# Minibinder mutations against a DUF732 domain-containing protein

The target was a DUF732 domain-containing protein from Acidimicrobiales.

Target sequence: MTFRSLVLATVLVGGVLAGCGGDDRPSDAAWSVIWDGERGLVPTEAELTAGGRDLCDELVGLYRERFDDLMPTPSEGLDDAVDAWTEQAEQIAFECPTDPEILAAEYEALRRLEAEIDAGLAAG

Starting binder sequence: DPFDFLEVLRNNPGKSPEFYREKYNRMKEEVDENLDRAGEGLEELKEIVAETEDDEAKRFLEAMLIFMSRRRRRRLRKRARRRRR

In silico complex, binder last:
Amino acid sequence: MTFRSLVLATVLVGGVLAGCGGDDRPSDAAWSVIWDGERGLVPTEAELTAGGRDLCDELVGLYRERFDDLMPTPSEGLDDAVDAWTEQAEQIAFECPTDPEILAAEYEALRRLEAEIDAGLAAG
Amino acid sequence: DPFDFLEVLRNNPGKSPEFYREKYNRMKEEVDENLDRAGEGLEELKEIVAETEDDEAKRFLEAMLIFMSRRRRRRLRKRARRRRR
Repeated sequence: MTFRSLVLATVLVGGVLAGCGGDDRPSDAAWSVIWDGERGLVPTEAELTAGGRDLCDELVGLYRERFDDLMPTPSEGLDDAVDAWTEQAEQIAFECPTDPEILAAEYEALRRLEAEIDAGLAAG
Repeated sequence: DPFDFLEVLRNNPGKSPEFYREKYNRMKEEVDENLDRAGEGLEELKEIVAETEDDEAKRFLEAMLIFMSRRRRRRLRKRARRRRR
């Protein structure tokens, strides 16, 4: 289910981006399917703690393969928010903090960015 | 030379994850400071990755290369949008 849904939505959006340098953007509804799939790749804070370095290493590989599928977004404002979100997720996986206070703060920042993206979608 | 820290990576870093984290943040700062110059640093990093024999170090350096190249591309795209406006 997850891969089939992501592939279908990605093909539609990715084809436009790869073939055109224009201003074609997906609708909020089409993009939200991609967003739900890609945000679901990020484990919870508890899962990351339990998975440790091995999970972080796996996530680095996963994120470098998948997060470009989020572009383009429905708007330039969402482009910027999604860029910030992906960079935060990438940084968490790369740094793989073991200090629980650092990890919690970084996850709070990540979840705040998710809320900003969700609010931007709802406003549109 | 703002990218002199990359030479340390070439000497078989075999270092703690803390060491790689520190270099990641320094590279991030250099990309943010000067997008055009950062291209030279990323090319140097690519060469370091190719020369790195330790599999674990190589994985960290490859991830740094990919993520920082994407960070630079995102910033260049944003700069281009501002210049059109």

All structures and binding effects here were computed, and would need experiments to confirm them.

## Helix 3 and the far end of helix 4

The first trial made A38S/K78R in the starting binder. A38, in helix 3, had no lasting target contact, and K78, in helix 4, only grazed target D80. With both mutations introduced, predicted binding improved greatly, and both were carried forward.

R78 rested against target D80, while S38 stayed out of contact. The binder shifted: its R21 gained contacts with target R53, D57 and F94, and its R59, A63 and F67 lost contacts with target D57, F94 and V60, respectively. Arginine's longer reach may have helped, but neither mutation was tried alone.

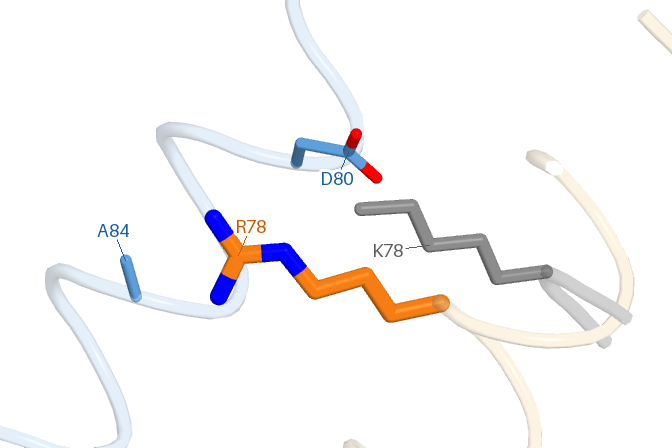
K78R beside target D80 and A84, with the old side chain in gray, the new one in orange and target residues in blue. These views use one predicted model apiece and draw its polar contacts as dashes; some don't hold up in repeat predictions, and the text doesn't count them.

## Around target F94

The next trial, F60Y, added a hydroxyl to a binder ring that lay against target F94. The computed verdict was sharply reduced binding, and F60 stayed. No reliable bound arrangement emerged. A polar group may have been costly to bury in this hydrophobic contact.

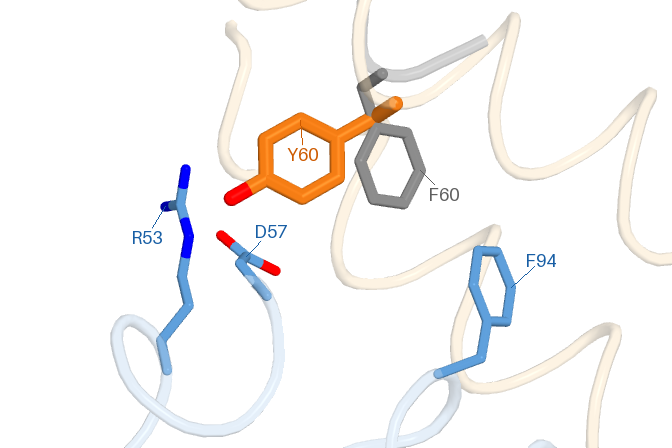
F60Y overlaid on the earlier pose, with target R53, D57 and F94.

F60I replaced the same ring with a branched aliphatic side chain. Modelled against the target, this variant showed a large loss in affinity and was dropped. It could not be placed with confidence either. Together, the two trials suggested that the site needed both the flat shape and the nonpolar character of phenylalanine.

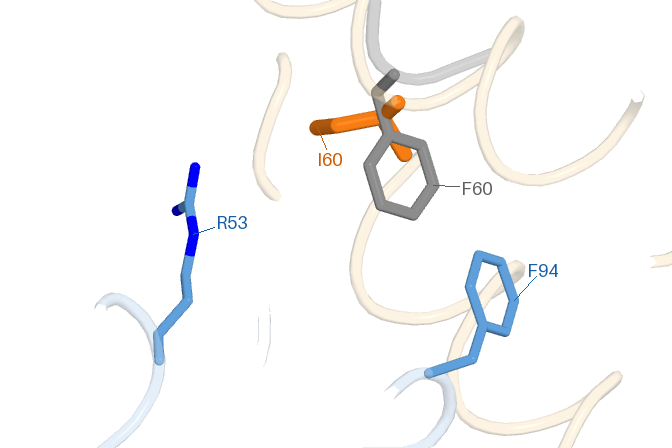
F60I overlaid on the earlier pose, with target R53 and F94.

## Helix 4 along the acidic face

R81E reversed the charge of a binder arginine that touched target D79 and formed salt bridges with D80 and D83. The predicted effect was strongly unfavorable, so R81 was retained. The complex became uncertain, plausibly because the aspartate cluster repelled glutamate.

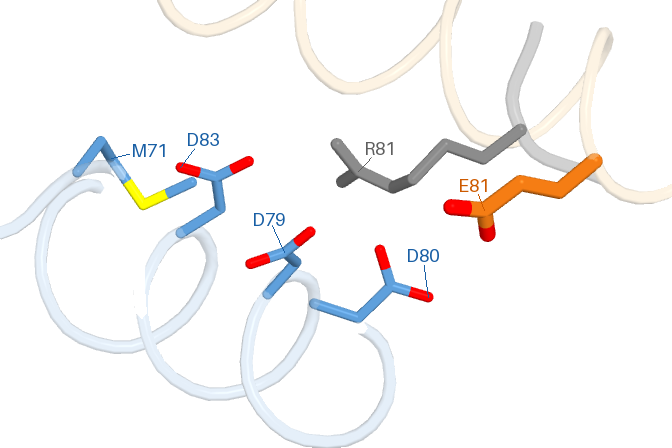
R81E with target M71, D79, D80 and D83.

R74N put a short, neutral amide where binder R74 had lain along target D83, T86 and E87 and paired with E90. The variant was predicted to fall far short of the best design so far and was discarded. No dependable binding mode appeared. Asparagine probably lacked the length and charge to span these residues.

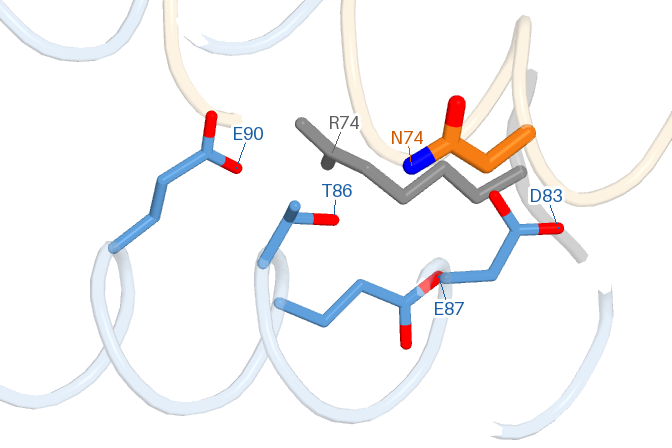
R74N with target D83, T86, E87 and E90.

R73N/R81K changed two binder arginines: R73, paired with target D68, and R81, at the aspartate cluster. When the pair was introduced, predicted binding weakened greatly, and neither was kept.

N73 made no stable contact, and K81 formed a salt bridge with target D79 in place of those with D80 and D83. Binder N25 and R71 also lost contacts with target E95 and Q91. Poorer charge pairing was a likely cause, though this trial could not divide it between the mutations.

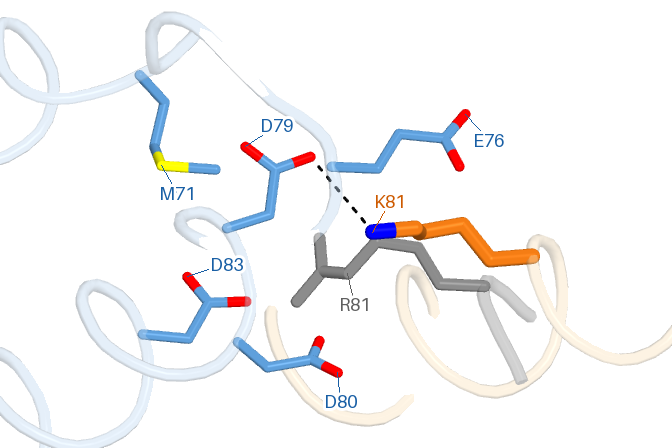
R81K with target M71, E76, D79, D80 and D83.

R70W replaced a binder arginine that leaned on target R64 and bridged D68 and E90. The verdict from the prediction was much weaker binding, and R70 remained. The variant had no trustworthy pose, perhaps because a bulky, neutral indole could replace neither salt bridge.

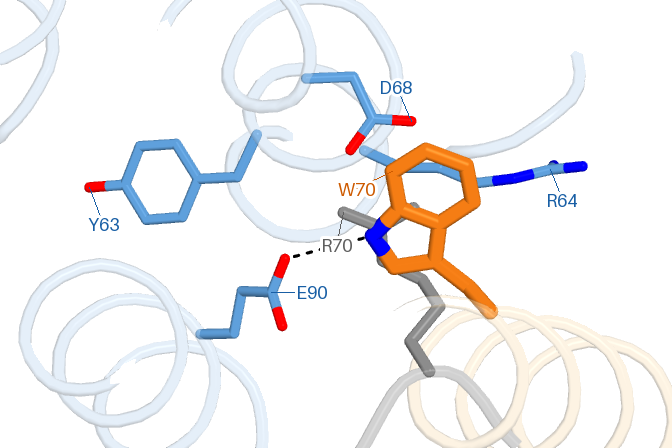
R70W with target Y63, R64, D68 and E90.

R78Y revisited the binder arginine resting against target D80. This variant showed a steep loss in computed affinity and was set aside. Its placement was unresolved. Both lysine and arginine had allowed a modelled complex, suggesting that positive charge suited this acidic neighborhood.

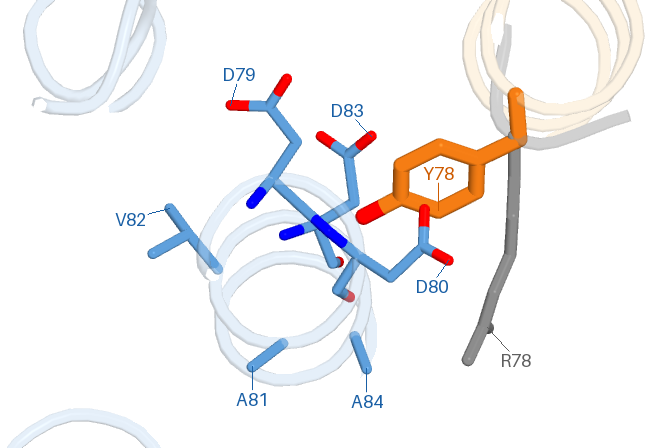
R78Y overlaid on the earlier pose, with target D79, D80, A81, V82, D83 and A84.

## Around target D57 and V60

A63I enlarged a binder alanine that only just reached target F94. The predicted effect was favorable, and the mutation joined the best design so far. I63 packed against target D57, V60 and F94, and binder E18 and R70 gained contacts with target R53 and E90. The larger hydrophobic side chain probably filled space that alanine had left open.

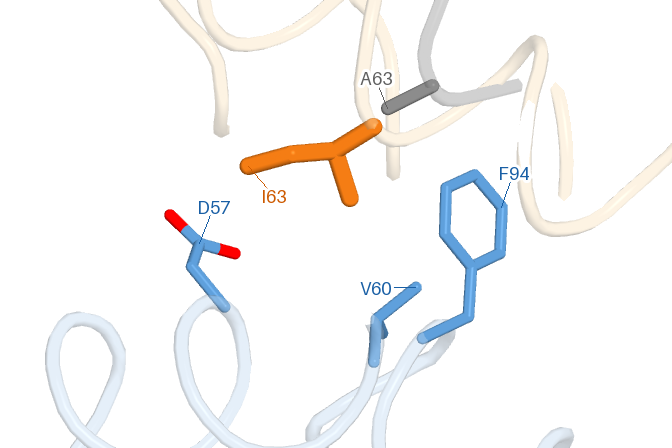
A63I with target D57, V60 and F94.

R21E/R81Q altered separate parts of the interface. Binder R21, in helix 2, touched target R53, E95 and C96, paired with D57 and hydrogen-bonded to the F94 backbone. Binder R81 still met the aspartate cluster. In the prediction, the variant badly underperformed the best design so far, and both arginines stayed.

No convincing complex formed. Any relief of repulsion from target R53 may have been outweighed by placing an acid near target D57, by losing the salt bridges of binder R81, or by both.

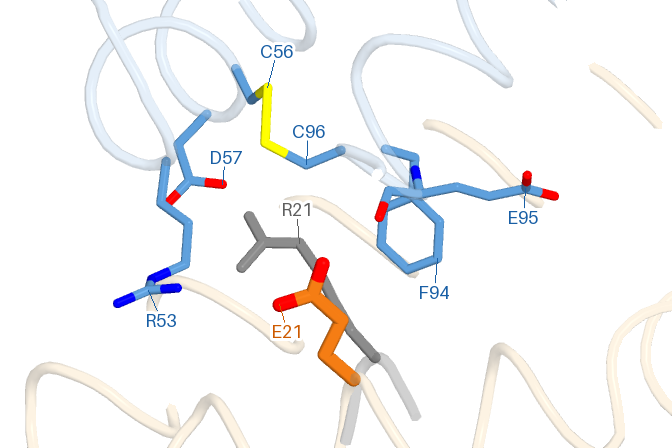
R21E overlaid on the earlier pose, with target R53, C56, D57, F94, E95 and C96.

## Around target E87

R71L removed the charge from a binder residue that both packed against target E87 and formed a salt bridge with it. With leucine introduced, predicted binding improved, and the mutation was carried forward.

L71 kept the packing. Binder Y24 and N25 gained contacts with target Q91, while binder E18 lost its contacts with target R53. The salt bridge at position 71 seemed dispensable, and leucine may have let helix 2 settle against target Q91.

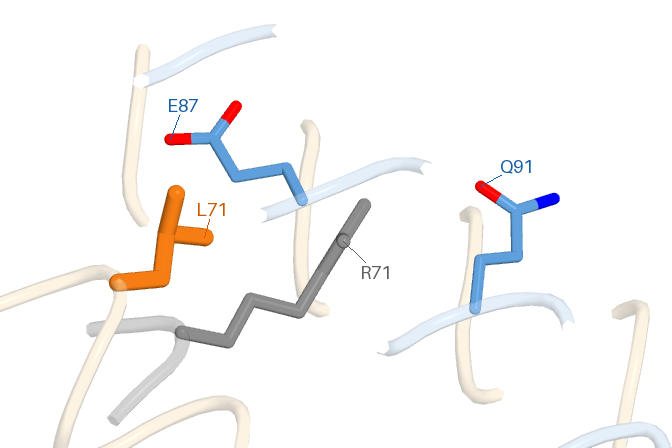
R71L with target E87 and Q91.

E56D/R74E shortened binder E56, which brushed target R53, and reversed the charge of binder R74, which now touched target D83 and paired with E87 and E90. The computed verdict was severely reduced binding, and the pair was dropped. No pose could be assigned reliably. Repulsion of binder E74 would fit the earlier R74N result, although E56D could also have contributed.

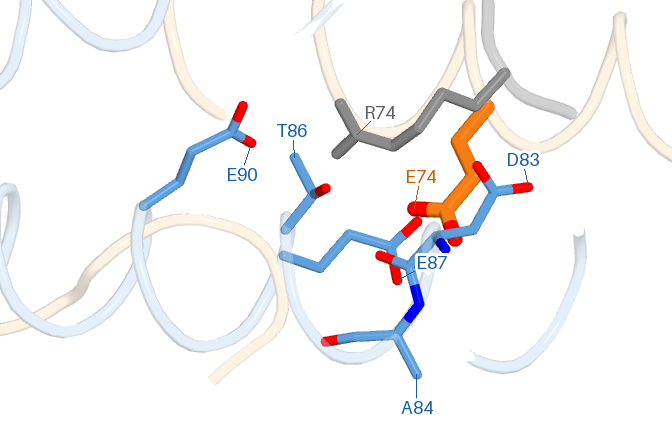
R74E overlaid on the earlier pose, with target D83, A84, T86, E87 and E90.

## Helix 1 and the interface edges

V8E placed an acid in binder helix 1, where valine had no persistent target contact. This variant showed a gain in predicted affinity and became the best design so far. E8 made no steady contact either, and binder R70 lost a hydrogen bond to the backbone of target R64. The contacts did not explain the gain.

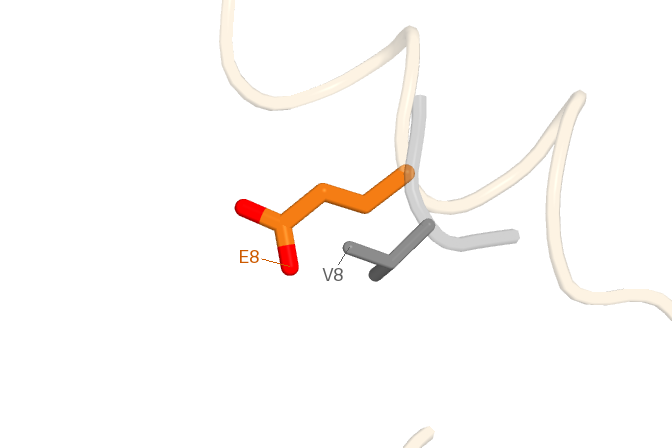
V8E, with no target residue near enough to draw.

R73H replaced the binder arginine paired with target D68. The predicted effect was roughly neutral, and the mutation was not adopted. H73 had no regular partner, while binder Y20 gained a contact with target F94. The lost salt bridge may have mattered little because binder R70 also paired with target D68.

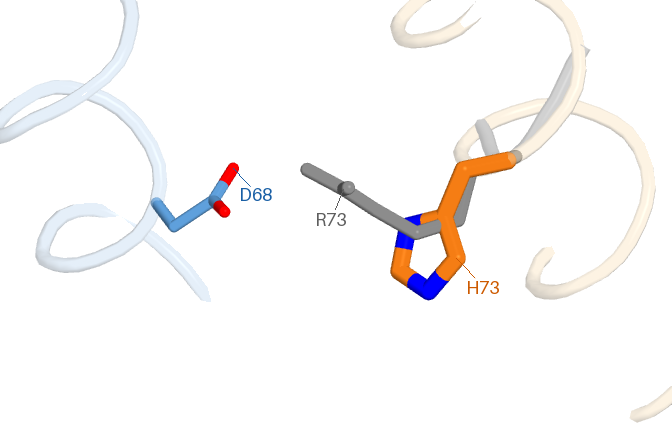
R73H with target D68.

R85H changed the binder's C-terminal residue, which formed a salt bridge with target E76. The variant was predicted to perform much like the best design so far, which kept R85. H85 hydrogen-bonded to the same glutamate, apparently an adequate substitute.

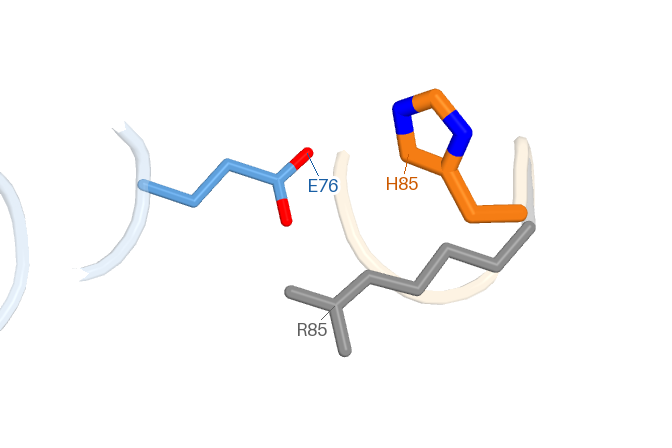
R85H with target E76.

R59Y/R85H combined that mutation with a change to binder R59, which lay against the like-charged target R53 and paired with D57. With both introduced, predicted binding weakened greatly, and neither was carried forward.

Y59 touched both target residues but offered D57 a hydrogen bond in place of the salt bridge. H85 lost steady contact, and binder I66 and F67 parted from target V60 and A93. Since R85H alone had been about neutral, R59Y was the likelier cause, by itself or in combination.

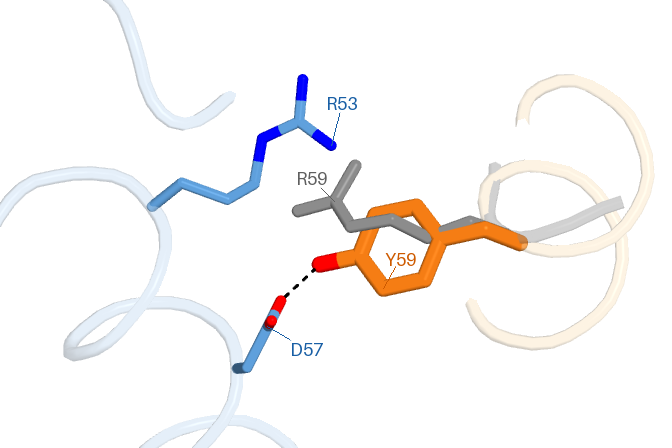
R59Y with target R53 and D57.

## The whole interface

The best design overall carried V8E/A38S/A63I/R71L/K78R. It was predicted to bind far better than the starting binder, with a confidently modelled interface.

Final binder sequence: DPFDFLEELRNNPGKSPEFYREKYNRMKEEVDENLDRSGEGLEELKEIVAETEDDEAKRFLEIMLIFMSRLRRRRLRRRARRRRR

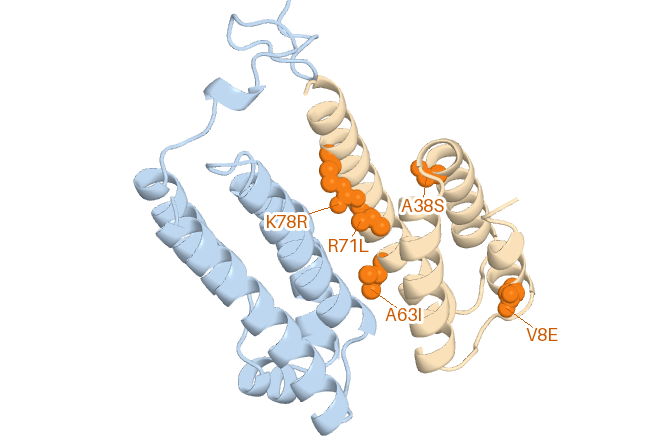
The final complex, with the target in pale blue, the binder in pale orange and side chains that differ from the start as orange spheres.

The predictions favored a hydrophobic patch over target V60 and F94, with phenylalanine at binder position 60 and isoleucine over alanine at 63. Binder M64, I66 and F67 completed the patch, and Y24, N25 and K28 met target Q91, though none of these was varied.

Along the target's acidic face, the predictions favored arginine at binder positions 70, 74, 78 and 81. Paired mutations suggested the same, less firmly, at 21 and 59. Not every salt bridge was needed: leucine was preferred at binder position 71, and histidine was tolerated at 73 or 85. The changes to avoid, by these predictions, were tyrosine or isoleucine at binder position 60, and neutral or acidic replacements for the arginines at 70, 74, 78 and 81.